# Pairing a minibinder with the strands of a DUF4097 protein

The surface this binder covers consists of two beta strands, the turn between them and a loop bearing aromatic side chains. It belongs to a DUF4097 family beta strand repeat-containing protein from Heyndrickxia.

Target sequence: MYVPEKWYESLQVKNNDGRVRAGDLVARDIRIKTENGKIERNHISGDTITAEANDGSSTLENVKASLVKVKSENGKIVLKNLDSRVSGKAGDGSILFTTRHLNHPVELRAIDGNIKIQTEENPANATIRASAEDGRVDIFGSSDGNRVFGSGKPLIQLFTADGNIAVEKTK

Starting minibinder, 85 residues: SELSFEFDDDGRLRAIRDDGRIILRFSEDGSSAILYVPDADLPTLRVEVENPRVDVEKIRLSIDDRTTRVRFEDGDNTAEVIVRR

Computed backbone of the complex, before any changes:
């Protein structure tokens, strides 16, 4: 008799047009892809969580995982309260990442769009590297694209080809 | 396992049950399909996809020991959900 796992092994969803909503679930590998539409995920736990949208926004909120990957060709990426390493890529669209603490590695990349991180507290430890090829960088009021706090871990890496990058404290 | 099909007053598919447990239903306005994957040890998994209501013959459902697969295909309107235990 095998001891059952506490998580589903995987969830895969592919939807051509329309919204995909998933929440209150625990699975090791979660993959959601839509061609035209939104991905909305809330209260999810897993190992690897992947969301891809061609045309449409992706919103992930209250997620605990080892890794969250989000990609959108045309549309906004909104990430809130992720307890996870994060990789986000946007083509034409902005990336907004709101969190209490910056305590995991983050890589956010855009081609045409702004990148904004809003955190409740200044990081005790982090290295924040931001590069905007055509735009401004503002890391807690400084235009210096390389800010080191405490131990310098984790690494927060932000890039946009055409747009602004801001890392700021929420009110 | 015994599949049963529930229809609304207009004759449109509203839900599919497997041995009395809901595994698929449509939202009240018919704009979304909601998949449920019940399990004895794990919380019931719930996934909602926006998918216009389709005839039952355009739904493919496959359930085995470890995998539940649902596929909707009506011309260009397609969706697929695969869950593994």
């Amino acid at each position: 008799m095998y001891v059952p796992e506490k998580w589903y092994e995987s969830l895969q969803v592919k939807n051509n047009d329309g919204r995909v909503r998933a929440g209150d679930l625990v699975a090791r590998d979660i993959r959601i892809k839509t061609e035209n539409g939104k991905i909305e995920r809330n209260h999810i736990s897993g190992d690897t969580i992947t969301a891809e949208a061609n045309d449409g926004s992706s919103t992930l909120e209250n997620v605990k995982a080892s890794l969250v990957k989000v990609k959108s060709e045309n549309g906004k990426i909104v990430l809130k309260n992720l307890d996870s390493r994060v990789s986000g890529k946007a083509g034409d669209g902005s990336i907004l990442f709101t969190t209490r603490h910056l305590n995991h590695p983050v890589e956010l990349r855009a081609i045409d769009g702004n990148i904004k991180i809003q955190t409740e507290e200044n990081p005790a430890n982090a290295t924040i590297r931001a590069s905007a090829e055509d735009g401004r960088v503002d890391i807690f009021g400084s235009s210096d694209g390389n800010r080191v706090f405490g131990s310098g871990k984790p690494l927060i890496q932000l890039f946009t080809a055409d747009g602004n990058i801001a890392v700021e404290k929420t009110k | 396992s015994e599949l049963s099909f529930e229809f609304d007053d207009d004759g449109r598919l509203r839900a599919i049950r497997d041995d009395g447990r809901i595994i698929l239903r449509f939202s009240e306005d018919g704009s979304s399909a909601i998949l449920y994957v019940p399990d004895a040890d794990l919380p019931t998994l719930r996934v909602e996809v926006e998918n216009p209501r389709v005839d039952v013959e355009k739904i493919r459902l496959s359930i085995d020991d470890r995998t539940t697969r649902v596929r909707f295909e009506d011309g260009d309107n397609t969706a697929e959900v695969i869950v593994r235990r």

Binder strand 8 pairs backbone to backbone with target Glu9 through Asn16, and binder strand 5 with target Arg19 and Arg21. A binder loop rests on target Lys6, Trp7 and Tyr8. Throughout, residues numbered 25 or lower are the target's, and higher ones the binder's.

All structures and changes in binding are predictions, not measurements. Each trial modifies the working design, the best so far, and is judged against it.

## The paired strands

Pro38 only grazes target Tyr8, while Ala79 rests against Asn15. What is the effect of P38E+A79T on binding?

Result: Positive, by prediction, and both substitutions enter the working design. Glu38 remains peripheral, but Thr79 hydrogen-bonds to Asn15, and its neighbours Asn77 and Thr78 gain hydrogen bonds to Asp17 and Asn16. A small hydroxyl-bearing side chain plausibly suits this polar turn, though neither substitution is tested alone.

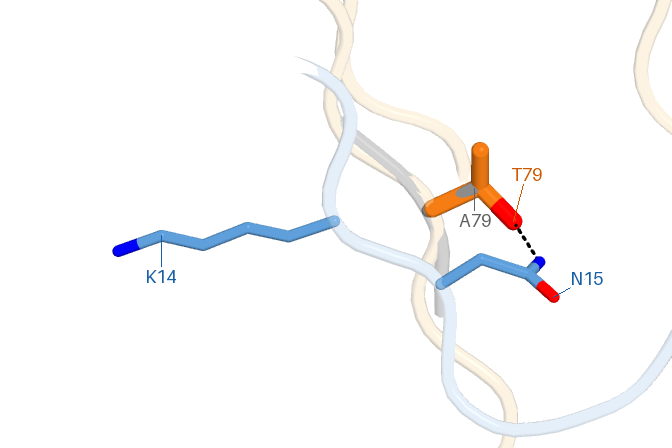
A79T beside target Lys14 and Asn15, with the old side chain gray, the new one orange and target residues blue. Each close-up shows one of several predicted models, with close polar atoms joined by dashes; the description keeps to bonds found in a majority of the models.

Thr79 bonds to target Asn15, and Arg84 lies against Glu9 while its backbone pairs with Glu9 and Ser10. Is T79H+R84L likely to strengthen binding?

Result: No, it is predicted to weaken it greatly. Both positions keep their contacts, but Val49 leaves Val20, and Glu50 trades contacts with Gly18 and the Arg19 backbone for salt bridges. The bulkier histidine or the lost positive charge may unsettle the fit.

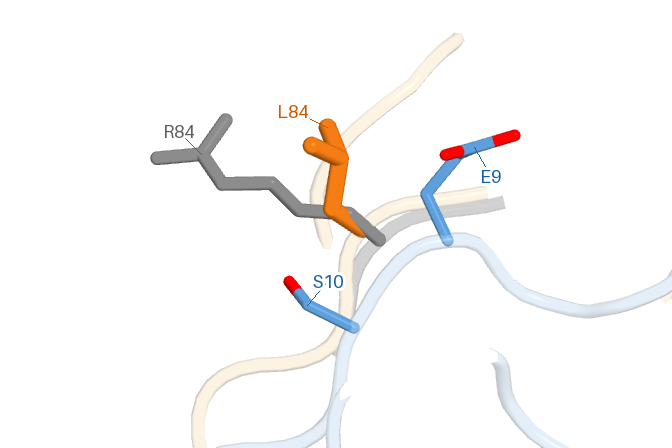
R84L beside target Glu9 and Ser10.

Glu50 sits against target Gly18 and Arg19, hydrogen-bonding to the latter's backbone, and Glu80 pairs with Lys14. Does E50D+E80D render the binder less effective?

Result: No, it is predicted to be about equally effective, and is not adopted. Both aspartates preserve the strand pairing, and Asp50 exchanges a hydrogen bond for a salt bridge with Arg19. Shorter acids seem tolerable beside these basic residues.

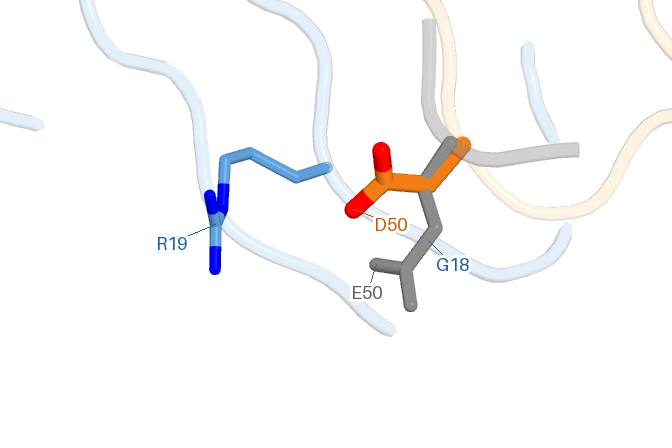
E50D beside target Gly18 and Arg19.

Glu48 leans on target Arg21 and Arg84 on Glu9, each facing an opposite charge. Is E48V+R84K worth making?

Result: Probably not, as binding is predicted to fall. Backbone pairing survives, but both positions lose their packing, as does Val49 against Val20. Valine may be too short, and lysine's charge may not replace arginine's broad, flat tip.

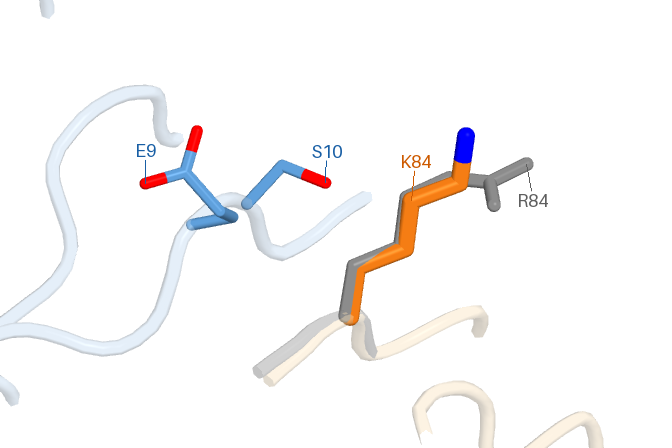
R84K beside target Glu9 and Ser10.

## Around the aromatic loop

Val83 touches target Tyr8, and Arg84 lies along Glu9. What does V83I+R84Y do to binding?

Result: The predicted effect is negative. Ile83 reaches Leu11 as well, but Tyr84 gives up the packing against Glu9, and Val49 again leaves Val20. These losses may outweigh the added nonpolar contact.

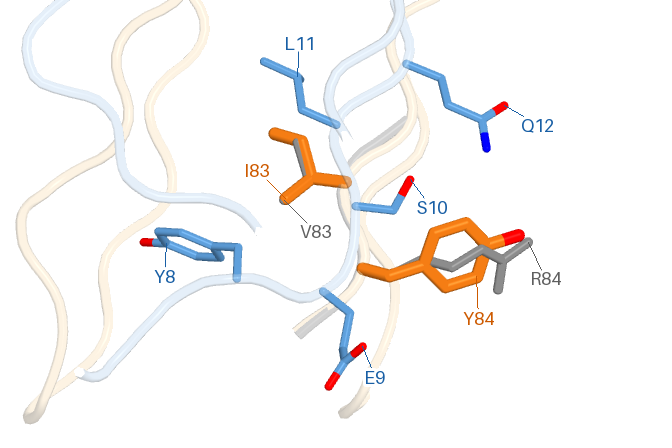
V83I+R84Y among target Tyr8, Glu9, Ser10, Leu11 and Gln12.

The backbone of Pro43 hydrogen-bonds to target Tyr8, and Thr79 bonds to Asn15. Is P43F+T79H likely to tighten binding?

Result: No, a large loss is predicted. The binder cannot be placed reliably, so its contacts offer no explanation. Losing proline's rigidity could loosen the loop, although His79 also features in an earlier steep decline.

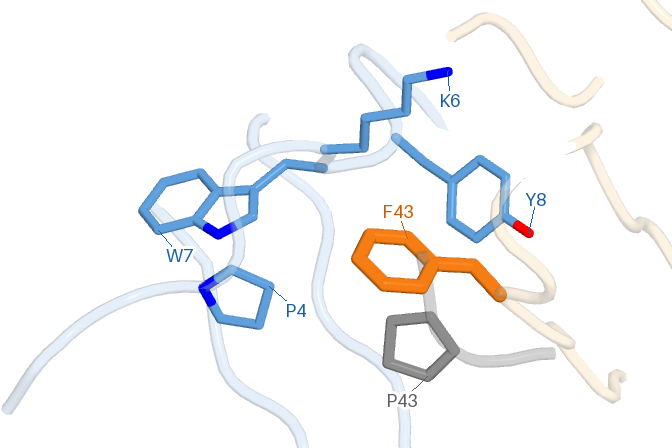
P43F near target Pro4, Lys6, Trp7 and Tyr8.

Glu50 meets target Gly18 and Arg19, Arg84 meets Glu9 and Ser10, and Arg85 rests on Tyr8. Does E50D+R84H+R85F make the binder less effective?

Result: Yes, far less, by prediction. The contacts are essentially unchanged and do not explain it. Since E50D is tolerated alongside E80D, suspicion falls on losing the two arginines near acidic Glu9.

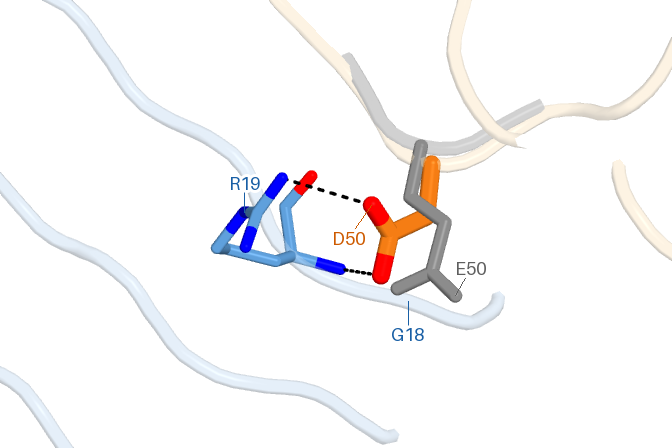
E50D with target Gly18 and Arg19.

Leu42 nestles against target Lys6, Trp7 and Tyr8, while Arg46 just brushes Gly23 and Leu25. Would L42I+R46S be worthwhile?

Result: Probably not, since predicted binding drops sharply. Both new residues keep the same neighbours, but packing disappears between Glu48 and Arg21 and between Val49 and Val20. Strand 5 may shift, though the cause is unclear.

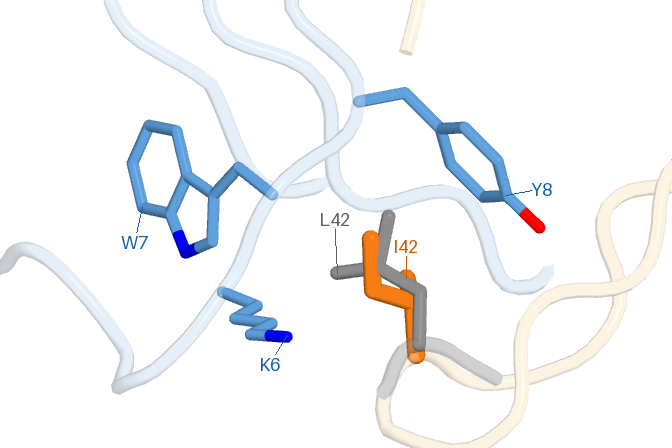
L42I against target Lys6, Trp7 and Tyr8.

## The polar turn

Asp76 hardly reaches target Asn16, and Thr79 bonds to Asn15. How does D76N+T79A affect binding?

Result: Neutral, as computed, so the working design stands. Restoring alanine removes the hydrogen bonds gained in the first trial, while the backbone of Asn76 gains one to Asn16, which may compensate.

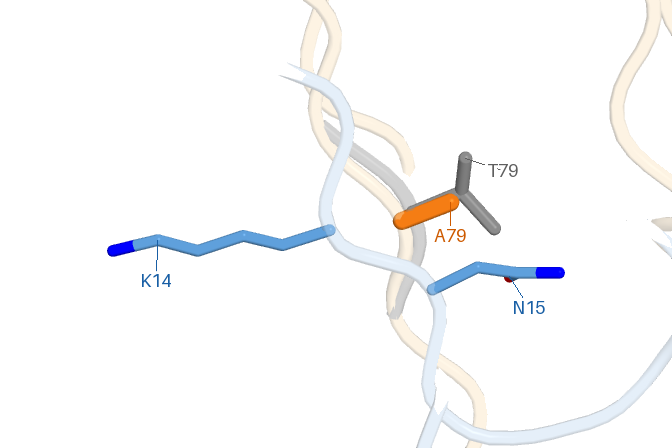
T79A beside target Lys14 and Asn15.

## The binder loop and strand 5

Asp41 forms a salt bridge with target Lys6, Leu45 touches Tyr8, and Glu50 meets Gly18 and Arg19. Is D41P+L45R+E50S likely to improve binding?

Result: No, predicted binding is much weaker, and no dependable arrangement of the complex emerges. Removing two acids near basic residues, constraining the loop and putting a charge at a nonpolar contact could each contribute.

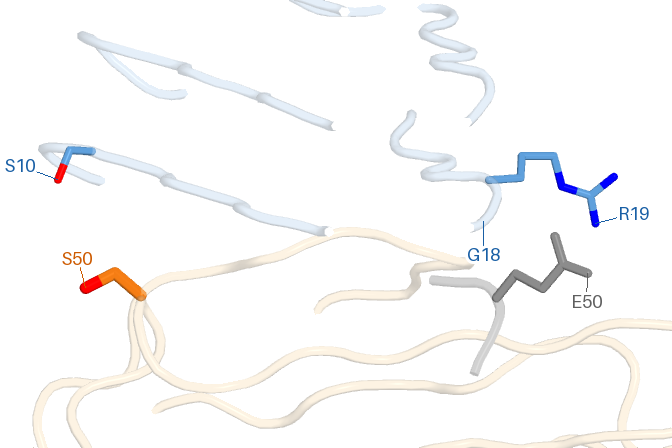
E50S, laid onto the earlier design's pose, with target Ser10, Gly18 and Arg19.

Pro43 and Glu80 bond through their backbones to target Tyr8 and Lys14, respectively. Does P43I+E80M leave the binder less effective?

Result: Yes, it is predicted to be far less effective, with a placement too uncertain to interpret. Proline's rigidity may matter again, as may an acid near Lys14.

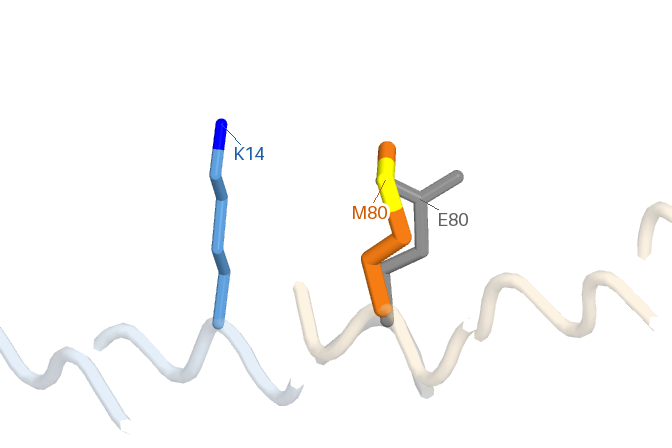
E80M beside target Lys14.

Leu42 covers target Lys6, Trp7 and Tyr8, Leu45 touches Tyr8, and Val49 touches Val20. Is L42Y+L45I+V49L worth it?

Result: Probably, yes. A gain in binding is predicted, and all three carry forward. Tyr42 and Leu49 keep the same partners, while Ile45 additionally reaches Leu11 and Leu25. Val47 now meets Val13, and Glu50 forms a salt bridge with Arg19. Fuller nonpolar packing seems to outweigh losing the Asp41 salt bridge and the backbone bonds from Val37 and Pro43 to Tyr8, though the credit cannot be divided.

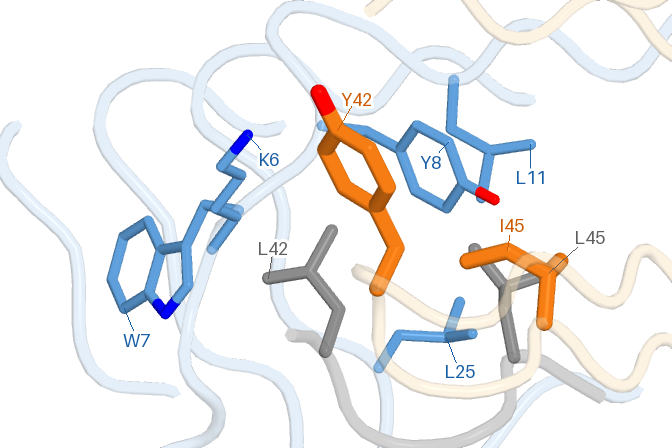
L42Y+L45I among target Lys6, Trp7, Tyr8, Leu11 and Leu25.

## Side chains along the strands

Val47 contacts target Val13, and Thr78 holds Asn16 through backbone hydrogen bonds. What is the effect of V47I+T78L?

Result: Positive in the prediction, and both are kept. Ile47 stays on Val13, Leu78 retains the strand pairing and adds packing against Lys14, and the Asp76 backbone bonds to Asn16. Leucine plausibly suits lysine's hydrocarbon stem, while isoleucine may fill more space beside Val13.

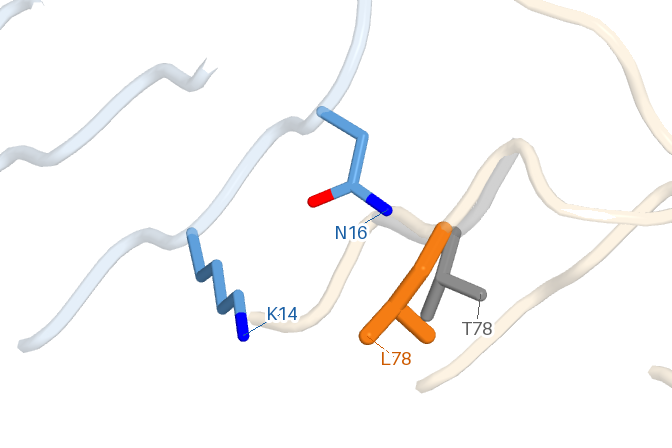
T78L beside target Lys14 and Asn16.

Asn77 bonds to the backbone of target Asp17, Leu78 contacts Lys14 and Asn16, and Glu80 pairs with Lys14. Is N77L+L78D+E80K likely to strengthen binding?

Result: No, a steep fall is predicted. Leu77 finds no lasting contact, and Asp78 only skims the target, losing both packing and pairing. Lys80 keeps its backbone bond but may repel Lys14. The start of strand 8 appears to loosen from the turn.

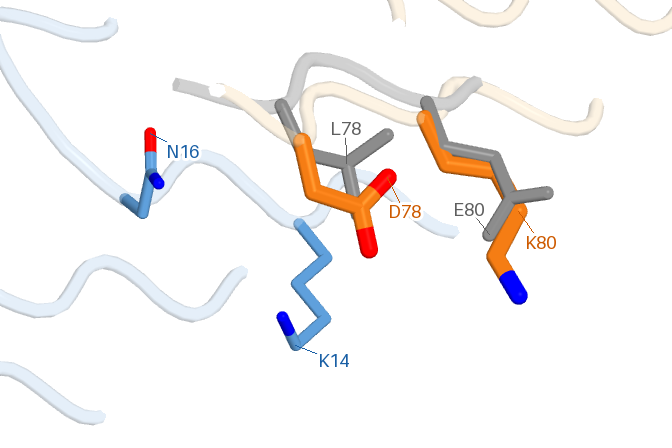
L78D+E80K beside target Lys14 and Asn16.

Ile47 touches target Val13, while Glu48 pairs, packs and forms a salt bridge with Arg21. Does I47V+E48S render the binder less effective?

Result: Yes, weaker binding is predicted. Val47 still meets Val13 and Ser48 still meets Arg21, but the salt bridge passes to Glu50. That may be a poor replacement, and the smaller valine may pack less fully.

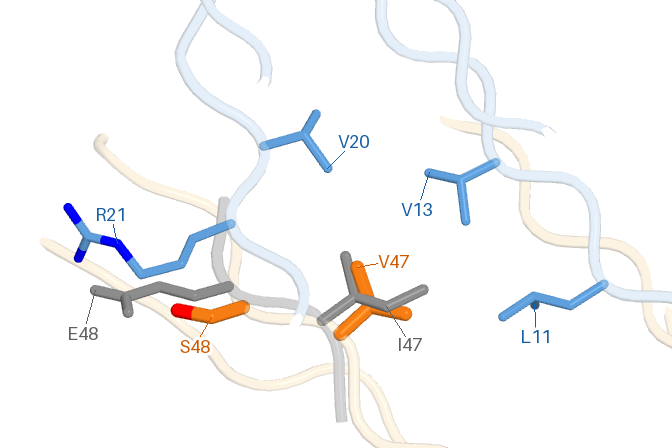
I47V+E48S among target Leu11, Val13, Val20 and Arg21.

## The whole interface

The best design carries P38E+L42Y+L45I+V47I+V49L+T78L+A79T. Its interface is confidently modelled, and it is predicted to bind far better than the starting design.

Final sequence: SELSFEFDDDGRLRAIRDDGRIILRFSEDGSSAILYVEDADYPTIRIELENPRVDVEKIRLSIDDRTTRVRFEDGDNLTEVIVRR

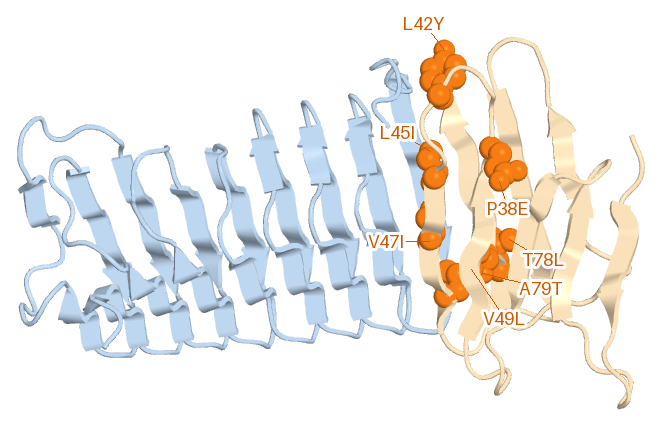
The final complex, with the target pale blue, the binder pale orange and side chains that differ from the start as orange spheres.

The predictions favor a binder anchored by backbone pairing at positions 48, 50, 78, 80, 82 and 84. Around that frame they favor aromatic or nonpolar side chains: Tyr42 on the aromatic loop, Ile45 and Val83 on target Tyr8 and Leu11, Ile47 and Val81 on Val13, Leu49 on Val20, and Leu78 on Lys14. The polar turn suits small hydrogen-bonding residues such as Asn77 and Thr79. Acids at 48, 50 and 80 complement target Arg21, Arg19 and Lys14, and Arg84 complements Glu9.

The predictions disfavor variants that replace Pro43 or Arg84, put histidine at 79, place a charge at 45 or 78, or remove those acids. Because every trial combines substitutions, these preferences for single positions remain inferences.